# Fitting a nanobody to a bacterial DNA repair methyltransferase

How does a binder cover a patch of aromatic and aliphatic side chains while also satisfying the polar groups along its edge? Burying hydrocarbon is favorable, but burying a polar atom without a partner is costly. That is the problem at this site on a bacterial methylated-DNA--[protein]-cysteine S-methyltransferase. All structures and effects described here are computed, and none comes from a binding measurement.

The target sequence: MNQKIFQIPNFHFYFRILFNQDKLYELTFSEKKSVLIDRQLSLKIINNTRSKFGKEVKNQLSAYFNQKLTSFDIKTHYEGSEFSKKVFNEISAIPYGKTLSYKALAEKIKEPKSARAVGRASGSNKVPIIIPCHRVVGSKGELVGYSGGGGLLFKSYLQLLEKK

The starting nanobody: QVQLQESGGGLVQPGGSLRLSCSASGSTSSINFMGWYRQALGKQRELVANIASGGIALYIDSVKGRFTISRDNAKNMVYLQMNSLKPEDTAVYFCNALSLLGGGGFGSAGYWGQGTQVTVSS

This is the structural model for those sequences.
């Protein structure tokens, strides 16, 4: 399993990606590089800054934040339930600059009574931004989980970034 | 921590202009995003404009071409020039700073000013 930590142009925060030769497993980010290093698991993880796949992920993230990319072409890996996989597939189908409610998402996967479970599956997303959970909203279009922290604010930023 | 102080609100006629200012103090070196939110009476607070540390500015559709956000990183200042004001722009305007401190995706810290009233009325 490989990792890469990097910055993108015009921003003062770091991304960490966890990947094999052709699939992305995790995407995390922080303004402090040390916080990302401290998240290493007991699994053997190799720093790989020269991987073609890792460079491609960096390039697409750079293009996205600079408003030059509207769709990611990056394979992702998920080792969870088939329900969560269905949720992530439908999230990935939400077009750039558009949103979908948790209720509508539950209906699209033919689980209309499962909006809360859809919300939980969406929150387990290990590859945010690339799997665009920021495009999922509450039933009246409101952002869910608002707090004094920046999680909801960053979700708002990503939605605005896509309204170019 | 970061402290934000707004100024420049007031009463203005439709078609008029106002310039809002926000000074940031404290631990400002890690702030990636600064912006303006507004809250009209009886409505939820909404993002109006945002500017990244590298100068990329974003706006909601209803203010594009009328509002300009700018940032002076050396002075830790953010400005919102509001032209061609409409009654719909009446709200309390809040300065916001967003710092991406946490790991694990959407971990972050948000900082707010106390708000400044903008009233657009004939």
């Amino acid at each position: 399993m490989n990792q890469k930590i990097f910055q993108i142009p015009n921003f003062h925060f770091y991304f960490r990606i966890l990947f094999n030769q052709d699939k992305l497993y995790e995407l995390t980010f922080s303004e402090k590089k040390s916080v990302l290093i401290d998240r290493q698991l007991s699994l053997k993880i190799i720093n790989n800054t020269r991987s073609k796949f890792g460079k491609e992920v960096k390039n697409q993230l750079s293009a996205y934040f600079n408003q030059k990319l509207t769709s990611f072409d990056i394979k992702t890996h998920y080792e969870g339930s088939e329900f969560s996989k269905k949720v992530f597939n439908e999230i990935s189908a939400i077009p750039y600059g558009k949103t979908l409610s948790y209720k509508a998402l539950a209906e699209k996967i033919k689980e209309p009574k499962s909006a809360r479970a859809v919300g939980r599956a969406s929150g387990s997303n290990k590859v945010p931004i690339i799997i665009p959970c920021h495009r999922v909203v509450g039933s009246k279009g409101e952002l869910v989980g608002y707090s004094g922290g920046g999680g909801l604010l960053f979700k708002s930023y990503l939605q605005l970034l896509e309204k170019k | 921590q970061v402290q934000l102080q707004e100024s420049g609100g007031g009463l203005v006629q439709p078609g008029g202009s106002l310039r809002l200012s926000c000074s940031a103090s404290g631990s400002t070196s890690s702030i990636n995003f600064m912006g303006w939110y507004r809250q009209a009476l009886g409505k939820q607070r909404e993002l109006v404009a945002n500017i990244a540390s590298g100068g990329i500015a974003l706006y909601i559709d209803s203010v594009k071409g009328r509002f300009t956000i700018s940032r002076d990183n050396a002075k830790n200042m953010v400005y919102l020039q509001m032209n061609s004001l409409k009654p719909e722009d009446t709200a309390v305007y809040f300065c916001n700073a967003l710092s991406l401190l946490g790991g694990g995706g959407f971990g972050s810290a948000g900082y707010w000013g106390q708000g400044t009233q903008v009233t657009v009325s004939s």

Residues are numbered sequentially along each chain, not by an antibody scheme. At the start, the binder's CDR1 and CDR2 meet the target loop from Asn10 to Phe13. CDR3 reaches target Phe29, Glu31 and Phe154, while framework residues lie against the helix bearing Leu153 and Leu160. Each design makes one replacement in the running best, initially this starting nanobody.

## G54T

Binder Gly54, in CDR2, makes a backbone-to-backbone hydrogen bond with target Asn10. What happens to affinity when G54T is introduced?

Predicted affinity falls, and Gly54 stays. Threonine bonds to the Asn10 backbone and touches Asn10 and Phe11, but binder Ala52 loses target Phe11, and binder Asn32 loses its bond to target Glu31. A branched side chain may disturb a turn that suits glycine.

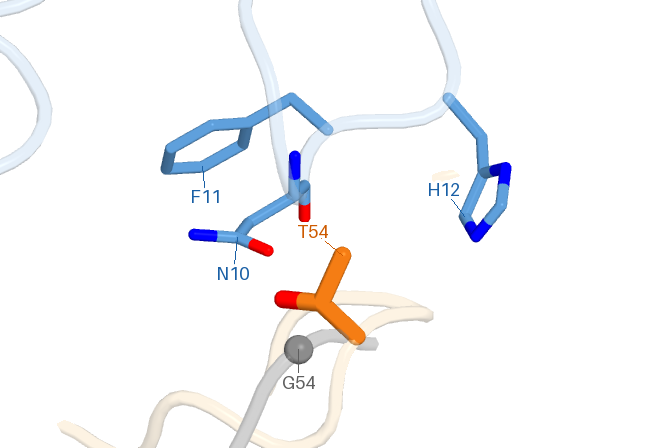
G54T beside target Asn10, Phe11 and His12, with the old side chain gray, the new one orange and target residues blue. Throughout, dashed lines are the polar contacts of just the one model drawn; the text goes by what most predictions agree on, which may be fewer bonds.

## G110Y

Binder Gly110, in CDR3, only grazes target Gly149, Gly150 and Leu153. Does the G110Y variant gain or lose affinity?

It is predicted to lose a great deal, and is set aside. No reliable binding arrangement emerges. The chains may approach too closely here for a ring, or the loop may need glycine's flexibility.

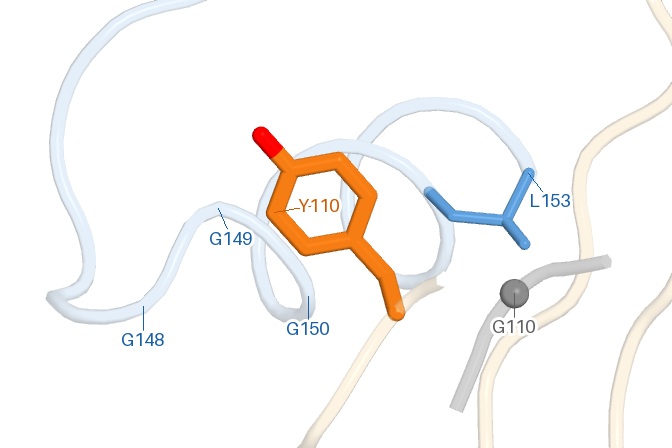
G110Y near target Gly149, Gly150 and Leu153.

## N50R

Binder Asn50, in CDR2, rests against target Tyr157. Does N50R strengthen the binder's hold?

No, predicted binding gets much weaker, so Asn50 remains. The complex cannot be modelled with confidence. Arginine can stack on aromatic rings, but here it probably crowds the interface and brings a charge that is hard to solvate.

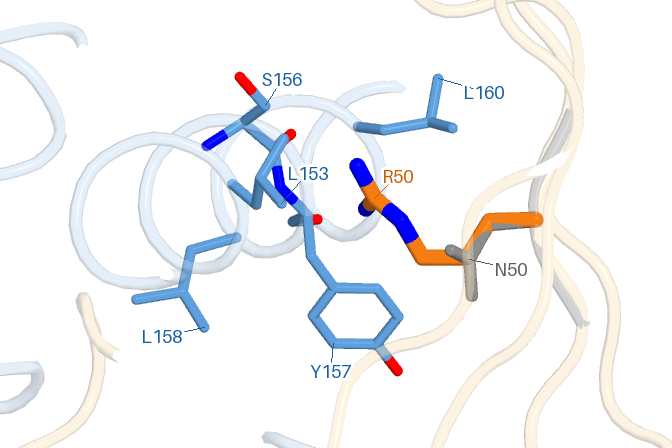
N50R laid onto the earlier design's pose, near target Leu153, Ser156 and Tyr157.

## L58Y

Binder Leu58, in CDR2, nestles against target Tyr157, Leu160 and Leu161. How does affinity respond to L58Y?

Computed affinity falls sharply, and leucine is retained. The variant finds no dependable placement. A long, flat ring may be unable to follow the helix surface that a compact leucine fits.

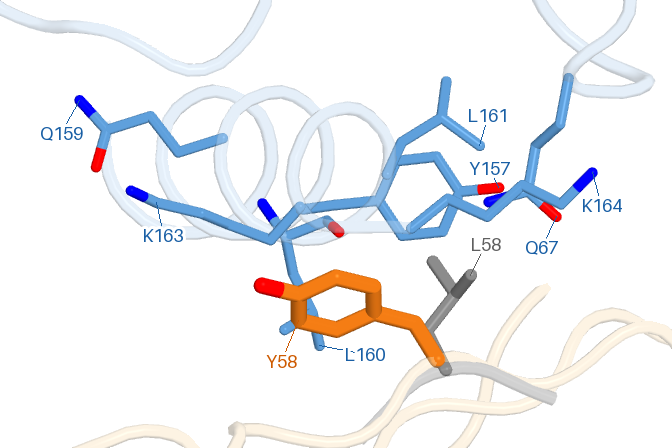
L58Y superposed on the earlier design's pose, near target Tyr157, Leu160 and Leu161.

## L98M

Binder Leu98, in CDR3, contacts target Gly150, Leu153 and Phe154. Is affinity gained or lost with L98M?

Neither; predicted affinity is about unchanged, and the running best keeps leucine. Methionine holds Leu153 and Phe154 but gives up Gly150. Binder Asn32 loses its hydrogen bonds to target His12 and Glu31, and binder Leu100 loses one to Glu31, with little apparent cost. A flexible, nonpolar chain of similar size seems an adequate substitute.

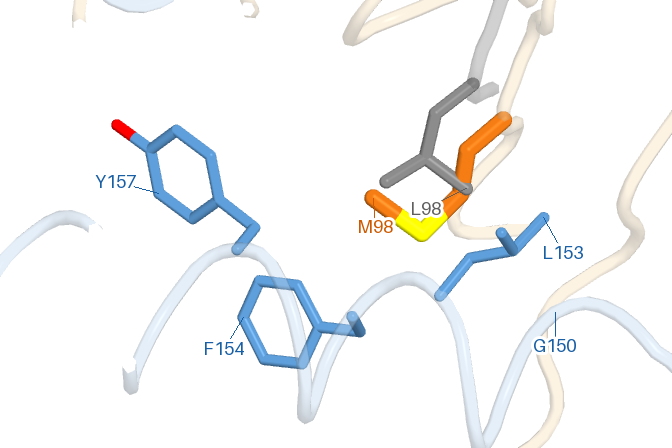
L98M against target Gly150, Leu153 and Phe154.

## G110T

Binder Gly110 still sits at the fringe of target Gly149, Gly150 and Leu153. Does G110T tighten binding?

No, binding is expected to be far weaker, and glycine stays. As with tyrosine, no trustworthy complex forms in the model. Since a modest side chain fares like a large one, the position probably needs either very little bulk or a backbone shape that glycine readily adopts.

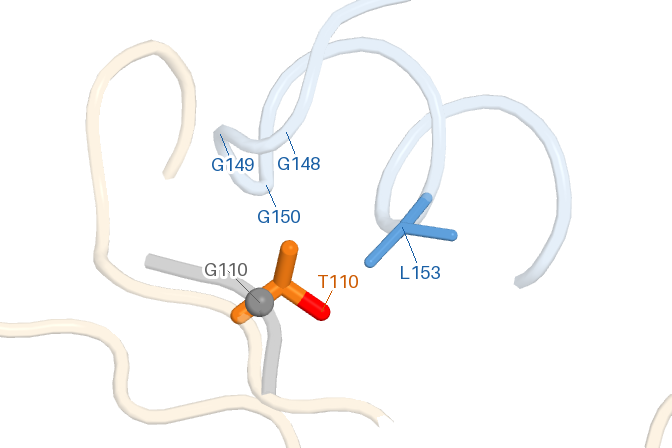
G110T placed on the earlier design's pose, near target Gly149, Gly150 and Leu153.

## L100F

Binder Leu100, in CDR3, lies against target Phe13, Phe29, Glu31 and Phe154, and its backbone hydrogen-bonds to Glu31. What does L100F do to affinity?

Predicted affinity rises, and this design becomes the running best. Phenylalanine keeps those neighbors and adds target Ser30, with backbone hydrogen bonds to Ser30 and Glu31. Binder Leu101 also picks up target Lys32. The larger ring likely fills the space among three target phenylalanines more completely.

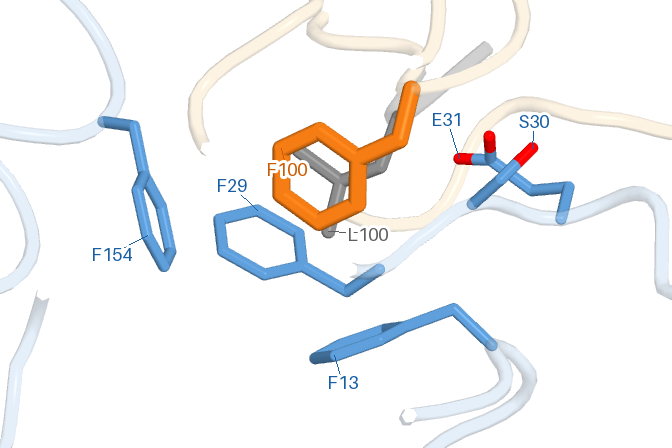
L100F among target Phe13, Phe29, Ser30, Glu31 and Phe154.

## G103E

Binder Gly103, in CDR3, just brushes target Phe29 and Val35. Does the G103E variant come out with more affinity or less?

Less, by prediction, so it is not carried forward. Glutamate touches target Thr28 and forms a salt bridge with target Arg39. However, binder Asn32 loses its bond to the target His12 backbone and its packing against Glu31, and binder Leu101 leaves target Lys32. The new ion pair may not repay the cost of rearranging the loop.

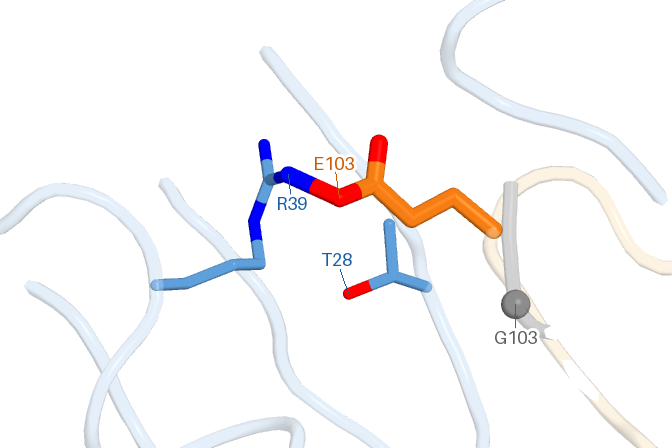
G103E with target Thr28 and Arg39, the old binder laid onto the new pose.

## L98Y

Binder Leu98 sits against target Gly150, Leu153 and Phe154. Does L98Y improve the grip?

No, modelled binding weakens greatly, and Leu98 stays. The binder's position becomes uncertain. Methionine is tolerated here, so the likely trouble is tyrosine's rigid bulk, its polar hydroxyl, or both.

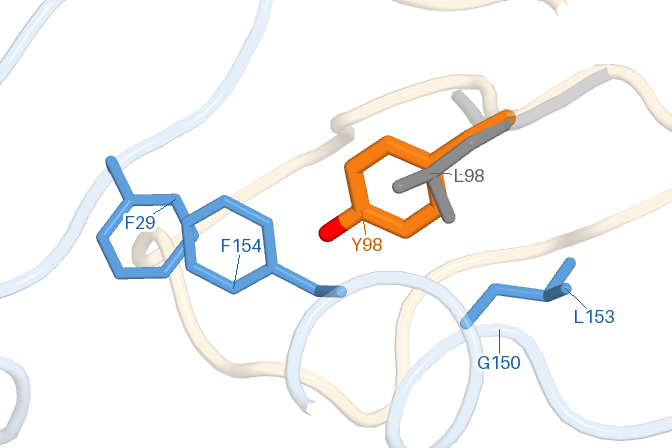
L98Y overlaid on the earlier design's pose, near target Gly150, Leu153 and Phe154.

## F100Y

Binder Phe100 contacts target Phe13, Phe29, Ser30, Glu31 and Phe154. What happens to affinity with F100Y?

It drops steeply in the prediction, and phenylalanine is kept. No convincing bound structure results. The only addition is a hydroxyl, which probably lacks room or a hydrogen-bond partner in a hollow that accepts nonpolar leucine and phenylalanine.

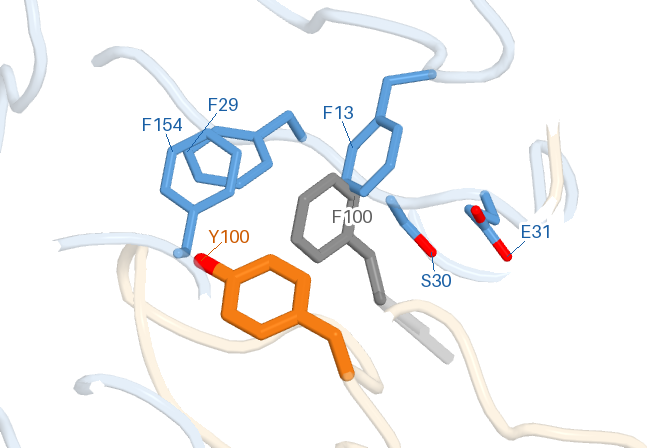
F100Y with target Phe13, Phe29 and Phe154.

## L98H

Binder Leu98 again offers its contacts with target Gly150, Leu153 and Phe154. Does the L98H variant gain affinity or lose it?

It loses heavily in the calculation and is dropped. No well-defined complex appears. Histidine is smaller than tyrosine, so size alone is an unlikely explanation. Both are polar rings, whereas leucine and methionine are nonpolar chains that seem better matched to this patch.

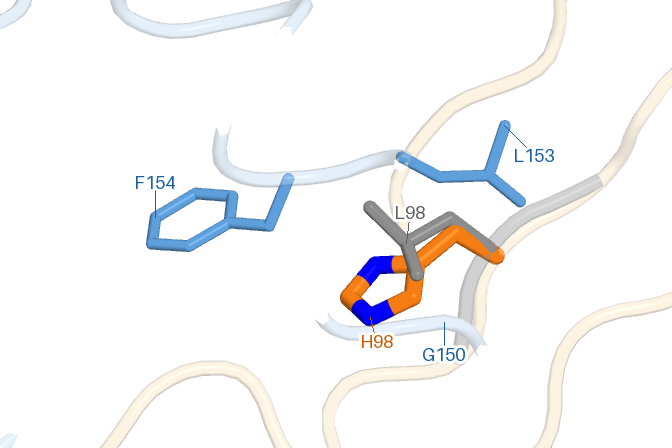
L98H set onto the earlier design's pose, near target Gly150, Leu153 and Phe154.

## N32D

Binder Asn32, in CDR1, touches target His12, Phe13 and Glu31, and hydrogen-bonds to Glu31 and the His12 backbone. Does N32D strengthen binding?

No, predicted binding is much weaker, and the running best stands. The model cannot place this variant reliably. Aspartate has nearly the same shape as asparagine, but it gives up the amide's hydrogen-bond donor and likely repels target Glu31.

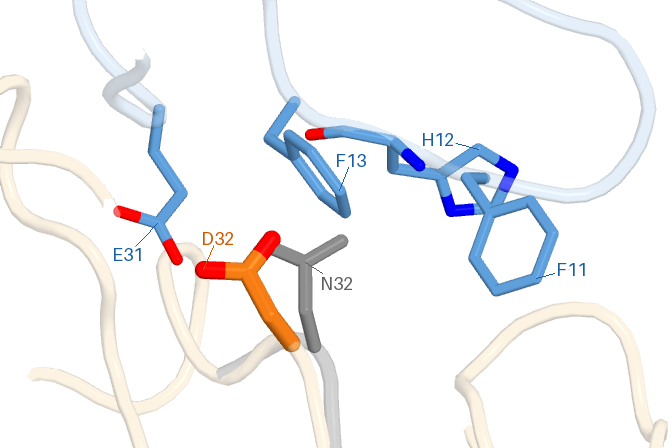
N32D laid onto the earlier design's pose, near target His12, Phe13 and Glu31.

## I56R

Binder Ile56, in CDR2, leans on target Asn10 and Phe11. Where does affinity go when I56R is introduced?

Expected affinity falls a long way, so isoleucine remains. There is no credible bound arrangement to inspect. Exchanging a compact hydrocarbon for a long, charged chain plausibly spoils the nonpolar cover over Phe11.

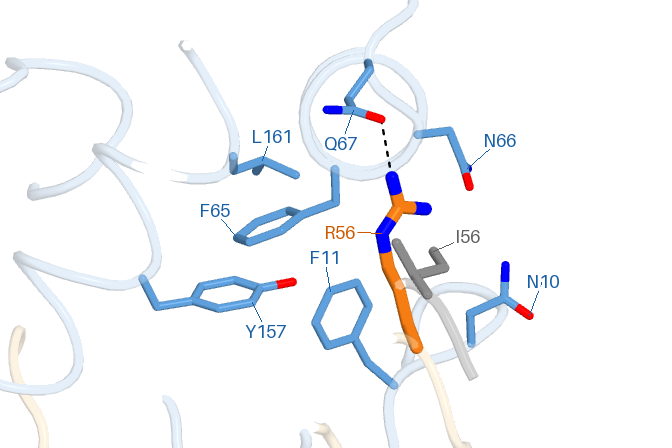
I56R near target Asn10, Phe11 and Tyr157.

## N32S

Binder Asn32 bonds to target Glu31 and the His12 backbone while resting on Phe13. Is N32S a gain or a loss for affinity?

It is a predicted gain, and this design is the new running best. Serine keeps the Phe13 contact and the hydrogen bond to Glu31, but lets go of His12. The contacts alone do not explain the improvement. Perhaps a small, neutral donor serves Glu31 with less crowding.

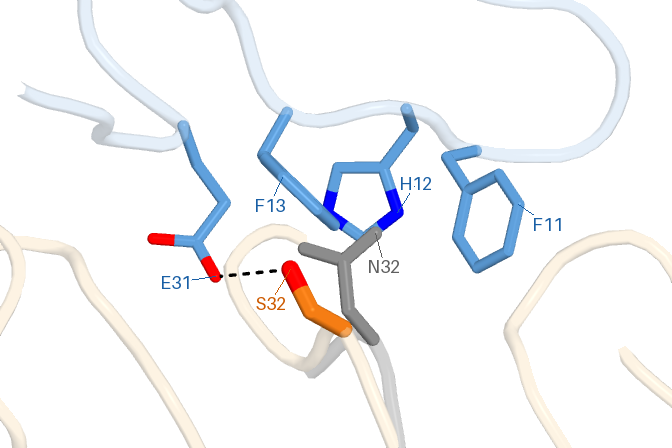
N32S beside target His12, Phe13 and Glu31.

## G105F

Binder Gly105, in CDR3, makes only glancing contact with target Phe29. Does G105F make the binder hold more firmly?

Yes, it strengthens predicted binding, and it joins Ser32 and Phe100 in the running best. The ring settles against target Phe29, Pro128, Tyr146, Gly151, Phe154 and Lys155. The backbone of binder Gly104 also gains a hydrogen bond to target Thr28. Phenylalanine apparently fills a largely nonpolar recess that glycine cannot reach.

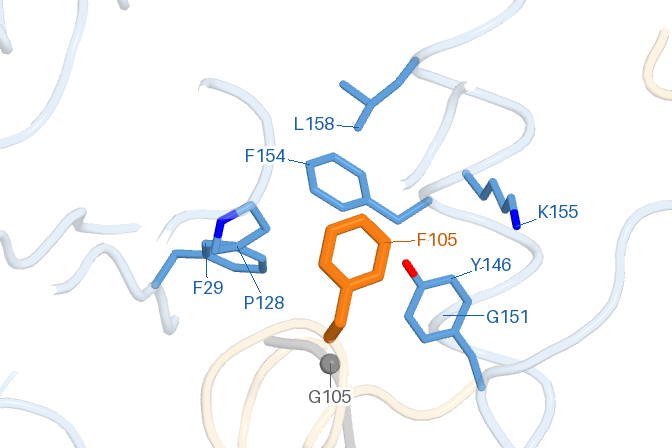
G105F among target Phe29, Pro128, Tyr146, Gly151, Phe154 and Lys155.

## S32V

Binder Ser32 touches target Phe13 and hydrogen-bonds to target Glu31. What becomes of affinity with S32V?

Computed affinity falls, and serine stays. Valine keeps Phe13, but its side chain cannot bond to Glu31. Binder Leu101 also loses target Lys32, while binder Ser30 gains contact with target Glu31 and binder Phe100 with target Ser30. Taken with the aspartate result, this suggests that position 32 benefits from a neutral hydrogen-bond donor.

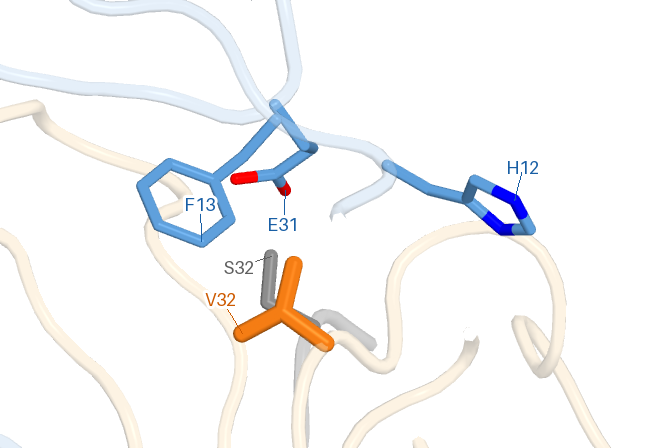
S32V beside target His12, Phe13 and Glu31.

## I31V

Binder Ile31, in CDR1, scarcely reaches target Glu31. Does the I31V variant gain or lose affinity?

Neither; predicted affinity holds about steady, and the running best keeps isoleucine. Valine is just as peripheral, and a new contact between binder Phe100 and target Glu31 brings no clear benefit. The missing methyl group probably contributes little to the interface.

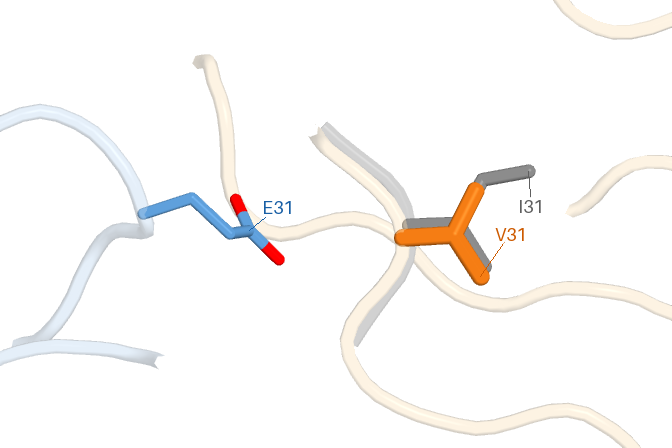
I31V near target Glu31.

## The resulting nanobody

The best design overall carries N32S, L100F and G105F. It is predicted to bind far better than the starting nanobody, and its interface is modelled with confidence.

Its sequence: QVQLQESGGGLVQPGGSLRLSCSASGSTSSISFMGWYRQALGKQRELVANIASGGIALYIDSVKGRFTISRDNAKNMVYLQMNSLKPEDTAVYFCNALSFLGGGFFGSAGYWGQGTQVTVSS

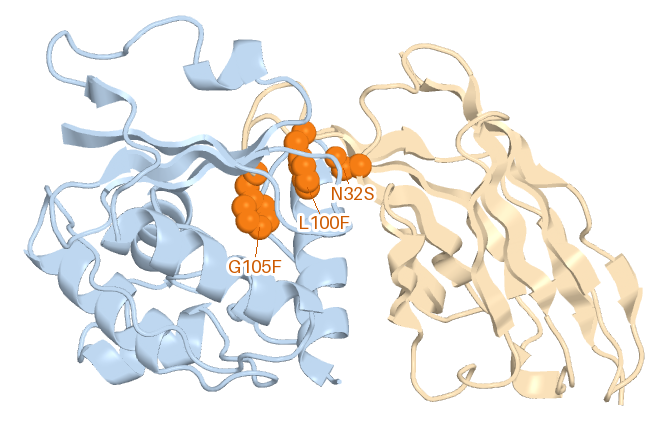
The whole final complex, with the target pale blue, the binder pale orange and the side chains that differ from the start as orange spheres.

## What this target wants from a binder

The predictions favor nonpolar side chains fitted closely around target Phe13, Phe29 and Phe154. Phenylalanine suits binder positions 100 and 105, while position 98 takes leucine or methionine against target Leu153 and Phe154. Binder Ile56 and Leu58 are worth keeping over target Phe11 and the helix, as is Asn50 against target Tyr157. Binder Phe33, Tyr37, Leu47 and Trp112 also carry modelled contacts, though no design tests them.

At the polar edge, the predictions favor a small, neutral donor at binder position 32, with serine the best of those tried against target Glu31. Binder Ser53 bonds to target His12, and the CDR3 backbone bonds to target Thr28 through Glu31.

The predictions argue against polar rings at binder positions 98 and 100, tyrosine at 58, arginine at 50 or 56, and aspartate or valine at 32. Glycine is preferred over the replacements tried at 54, 103 and 110, even where they offer new packing or a salt bridge. Added bulk appears to pay where the target has a matching nonpolar space and the neighboring contacts survive.